# Designing a nanobody against nucleoside diphosphate kinase regulator

The target is the nucleoside diphosphate kinase regulator of Gammaproteobacteria, or possibly one domain of it. Its binding site combines a hydrophobic patch, drawn largely from β-strands, with a mostly polar loop and an exposed lysine.

Target sequence: MNLEPEIFICETDYDQLNSFLSRQASNQDIHLLMAELDRAEIIPTNEMPDNVVRMYSEVTFTVSTTGKTFSAQLVYPNEVSSRDTISILSPVGSALLGLSVGQSIEWPLSIDRRTLVKIENVNNSHIDK

Starting nanobody: QVQLVESGGGLVQAGGSLRLSCAASGFTDDIVYVHWYRQAPGKEREWVAAILIIFGVKHYADSVKGRFTISRDNAKNTVYLQMNSLKPEDTAVYYCNVRVALDDGGTEDYWGQGTQVTVSS

All structures and outcomes here are model predictions, not experimental results. Residues are numbered sequentially along each chain, without an antibody numbering scheme.

At the outset, the binder's CDR2 rests on a patch that includes target F70, I86, V92 and W107. CDR1, CDR3 and framework residue W47 meet target K68 and the loop from V80 to D84. Each candidate is compared with the parent sequence, the best design up to that point. Replacements always refer to the binder.

## CDR2 and the hydrophobic patch

The first candidate carries H59→S. This CDR2 histidine lies against target V80 and I86 and hydrogen-bonds to the T85 backbone. Set against the target, the variant shows a predicted gain in affinity and becomes the parent sequence.

Serine keeps only the V80 contact, and binder Y33 also loses its hydrogen bond to T85. However, binder F55 now reaches target F61, and binder V57 meets target I86. Removing the ring may let CDR2 settle differently on the patch.

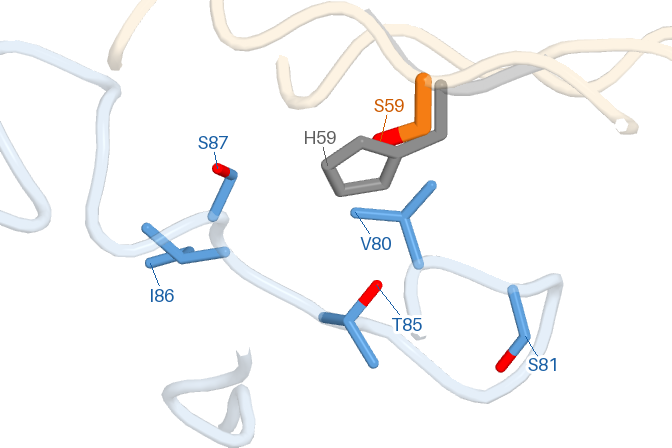
H59→S near target V80, T85 and I86, with the old side chain gray, the new one orange and target residues blue. In every panel, a dashed line is a polar contact in that particular model; some don't hold up in repeat predictions, and the text doesn't count them.

Next comes L52→K/F55→I. In CDR2, L52 touches target F70 and I86, while F55 spreads across both of these and F61, V92, I105, W107 and V117. With this pair, the binder likely ranks far below the parent sequence.

No reliable binding pose emerges. Lysine would bring a charge onto a nonpolar surface, and isoleucine would cover less of it than phenylalanine. Either could be responsible.

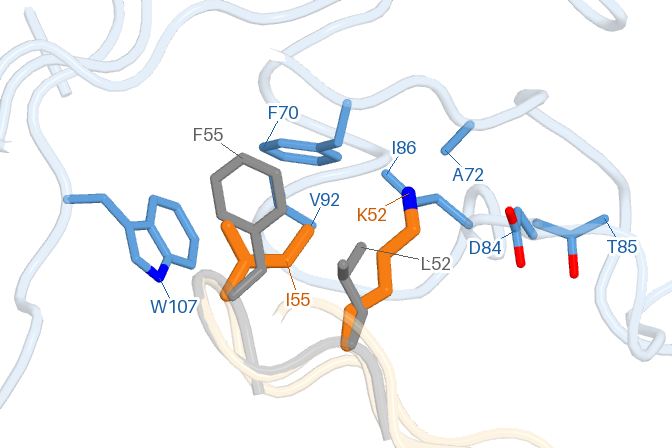
L52→K/F55→I, laid onto the parent's pose, near target F70, I86, V92 and W107.

In I54→E/A101→G, the CDR2 isoleucine contacts target V63, F70 and L109, with a backbone hydrogen bond to W107. The CDR3 alanine only grazes target K68 and T69. Modelled with the target, this variant seems a far weaker binder.

Its placement is uncertain. A carboxylate among hydrophobic side chains is a plausible cause, although glycine could also loosen CDR3.

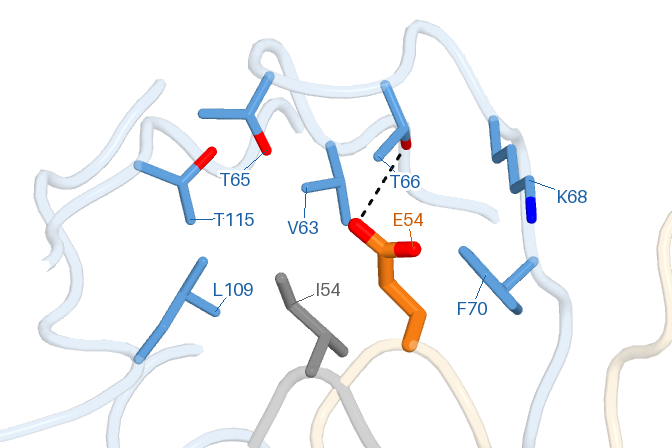
I54→E beside target V63, K68, F70 and L109.

H35→K/L52→F alters a CDR1 histidine resting on target S82, along with the leucine on F70 and I86. The prediction is a large loss in affinity.

The model finds no convincing complex. Lysine may fit poorly against the loop, or phenylalanine may crowd the patch, but this pair cannot separate the two effects.

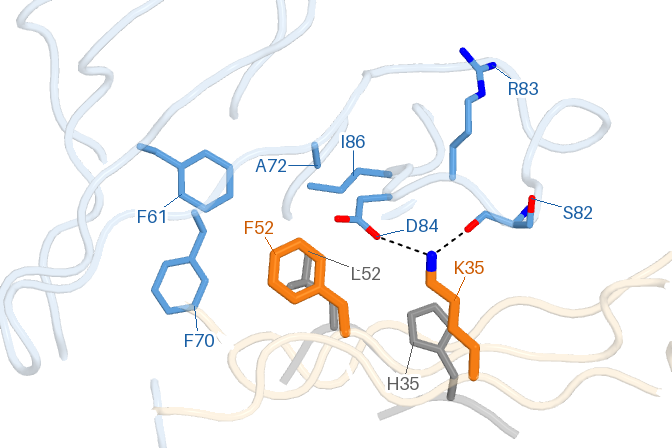
H35→K/L52→F among target F70, S82, D84 and I86.

D29→L/L52→T pairs another change to that leucine with one at a CDR1 aspartate, which in this parent just brushes target T66. The binder likely ranks far below the parent sequence.

Again the pose is unresolved. Threonine is shorter and more polar than leucine and probably covers target F70 and I86 poorly, though D29→L may contribute.

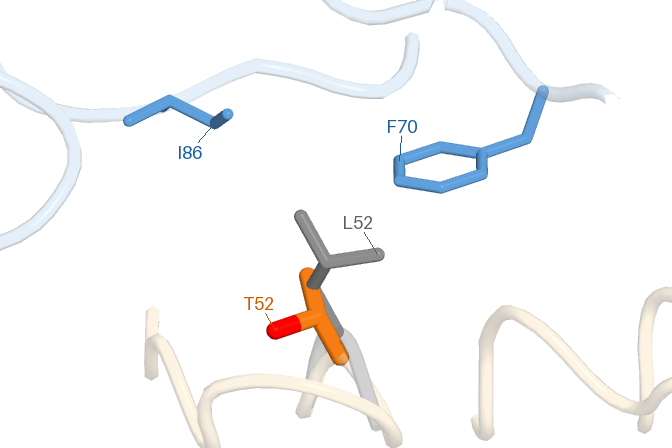
L52→T, superimposed on the parent's pose, beside target F70 and I86.

## CDR1 and CDR3 beside the patch

Y33→F/D109→S removes the hydroxyl from a CDR1 ring lying on target D84, and the charge from a CDR3 residue with no steady target contact. In the modelled complex, the variant appears to bind more strongly, and both replacements are carried forward.

F33 still rests on D84, and S109 makes no lasting contact. Framework Y37 gains a contact with target S82, while binder V57 leaves target I86. An unpaired hydroxyl is costly to bury, which might favor phenylalanine, but neither replacement can be credited alone.

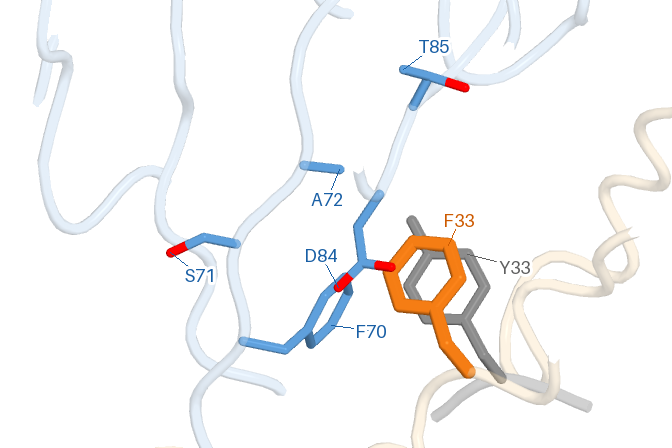
Y33→F near target F70, S71, D84 and T85.

G56→N/A101→P changes a CDR2 glycine without a consistent partner and the alanine that skims target K68 and T69. Affinity is predicted to rise, making this candidate the parent sequence.

P101 now presses against K68, while N56 finds no regular partner and binder D30 loses a salt bridge to K68. Proline may stiffen CDR3 and present a nonpolar ring to the lysine's carbon chain. Asparagine could also help by shaping CDR2.

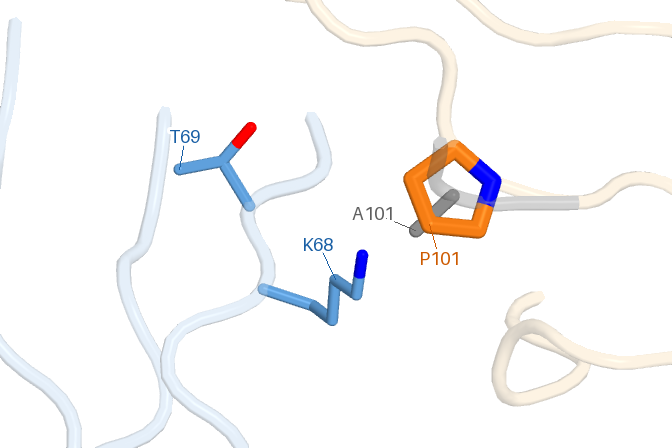
A101→P next to target K68 and T69.

## The F70 and I86 surface

L52→F now appears alone, replacing the leucine that contacts target F70 and I86. With it, the binder likely ranks far below the parent sequence.

Phenylalanine touches the same two residues, so the contacts do not explain the drop. The site probably demands a particular shape as well as hydrophobicity, which would fit the results with lysine and threonine. This replacement may also have been enough to undermine H35→K/L52→F.

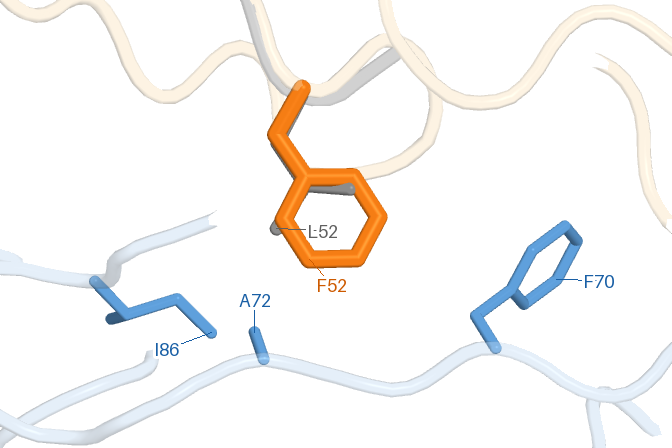
L52→F beside target F70, A72 and I86.

## CDR1 along the edge of the site

D29→F replaces an aspartate that, in the current parent, forms a salt bridge with target K68. The modelled variant seems to bind about as well as the parent sequence, which is retained.

F29 has no stable contact, but binder D30 takes over the salt bridge and binder I31 meets target K68 and F70. Binder V32 and V57 lose their contacts with target F70 and S90, respectively. The neighboring acid apparently compensates.

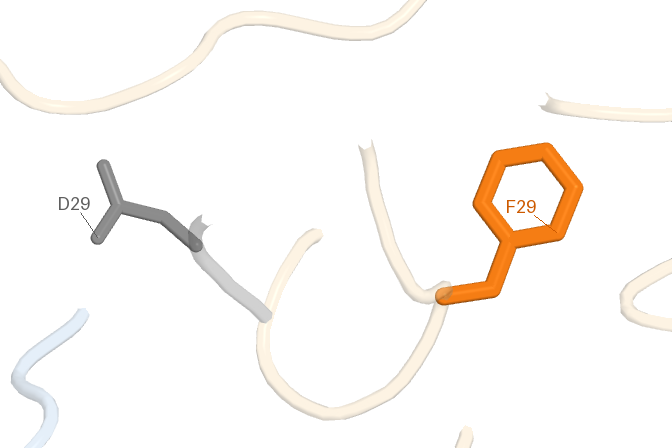
D29→F, with the old binder laid onto the new pose and no target residue close enough to draw.

D30→L/F33→L changes an aspartate at the fringe of target T66 and the ring on target D84. A large loss in affinity is predicted.

No dependable pose is found. Leucine at 33 lacks the flat face that lay against D84, while leucine at 30 removes an acid near target K68. Both changes could matter.

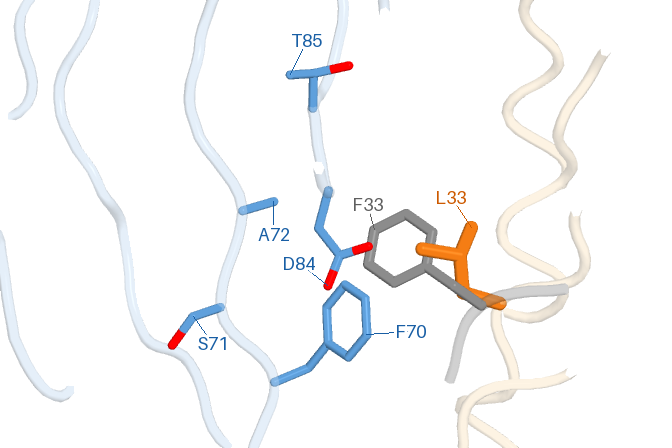
F33→L near target F70, S71, D84 and T85.

D30→E lengthens the same aspartate, with its slight T66 contact, by one carbon. The binder likely ranks alongside the parent sequence, so the replacement is not kept.

Glutamate lies more fully against T66 and preserves the charge. Extra contact at this peripheral spot seems to add little.

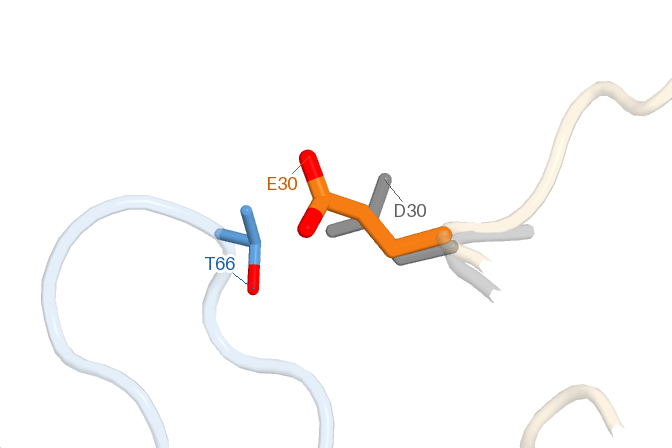
D30→E beside target T66.

## From the patch to the V80–D84 loop

In F55→M/S59→T, the phenylalanine covers target F70, V92, W107 and V117, and the serine touches target V80. In the model, this variant appears to be a far weaker binder.

It has no well-defined position on the target. Flexible methionine may substitute poorly for a rigid ring, although threonine's branched side chain could also interfere.

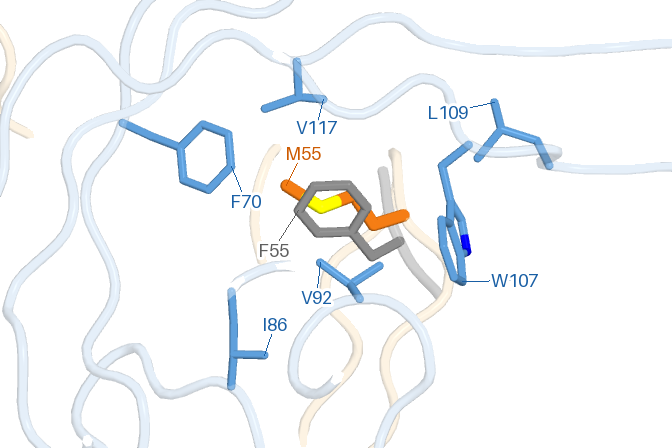
F55→M among target F70, V92, W107 and V117.

S59→N/G105→I alters the serine on V80 and a CDR3 glycine in marginal contact with target T69. Predicted affinity is essentially unchanged, and the parent sequence stays.

N59 keeps V80 and hydrogen-bonds to both the backbone and side chain of target T85, while I105 makes no steady contact. These bonds may only repay the cost of displacing water, or I105 may offset a benefit.

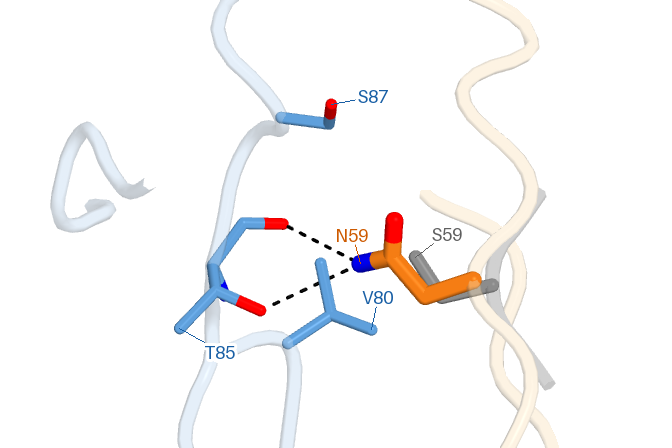
S59→N near target V80, T85 and S87.

F33→Y/R99→K restores the hydroxyl to the ring on target D84. It also replaces a CDR3 arginine that packs against D84, forms a salt bridge with it and hydrogen-bonds to the target's S82 backbone. The binder likely ranks below the parent sequence.

K99 keeps both D84 interactions but loses the S82 bond. Y33 stays on D84 and bonds to the target's S71 backbone, and binder F55 gains target I105. Arginine's ability to serve two partners may matter, but the hydroxyl could share the blame.

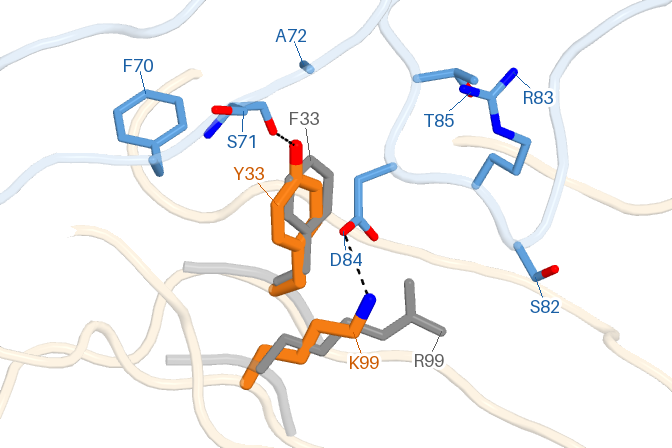
F33→Y/R99→K near target S71, S82 and D84.

F33→L/F55→V removes two rings, one on target D84 and the other on F70, V92, W107 and V117. The modelled variant seems to bind far more weakly.

No credible pose results. Valine probably leaves much of the patch uncovered, and leucine at 33 may add to the loss.

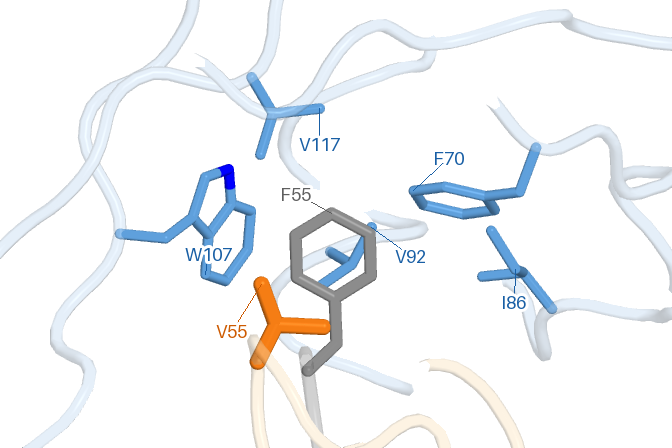
F55→V facing target F70, I86, V92, W107 and V117.

## What the target wants from a binder

The best design carries Y33→F/G56→N/H59→S/A101→P/D109→S. It is predicted to bind far better than the starting nanobody, with a confidently modelled interface.

Final sequence: QVQLVESGGGLVQAGGSLRLSCAASGFTDDIVFVHWYRQAPGKEREWVAAILIIFNVKSYADSVKGRFTISRDNAKNTVYLQMNSLKPEDTAVYYCNVRVPLDDGGTESYWGQGTQVTVSS

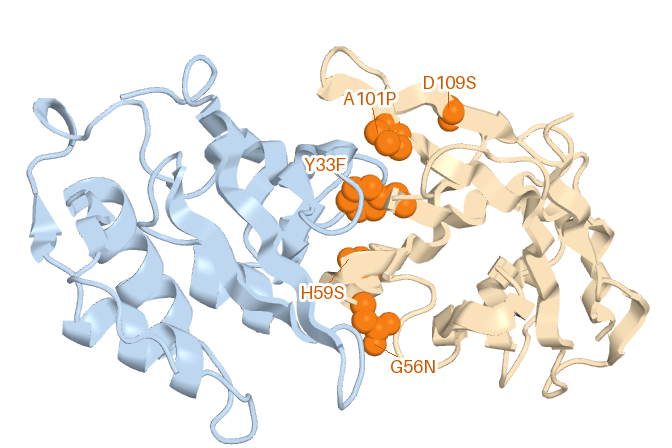
The whole final complex, with the target pale blue, the binder pale orange and side chains that differ from the start as orange spheres.

The predictions favor a closely fitted hydrophobic CDR2: leucine at 52 on target F70 and I86, isoleucine at 54 on V63, F70 and L109, and phenylalanine at 55 on F70, V92, W107 and V117. The evidence is most direct for position 52, since 54 and 55 change only in pairs.

Along the target's V80–D84 loop, they favor phenylalanine at 33, arginine at 99 and a small polar residue at 59, supported by binder H35, Y37 and W47. Near target K68, the preferred design has proline at 101 and a CDR1 acid, which can apparently sit at either 29 or 30.

The predictions argue against charge or altered bulk on the hydrophobic patch, and against losing the rings at 33 and 55. Additional hydrogen bonds or peripheral contacts do not by themselves promise a higher predicted affinity.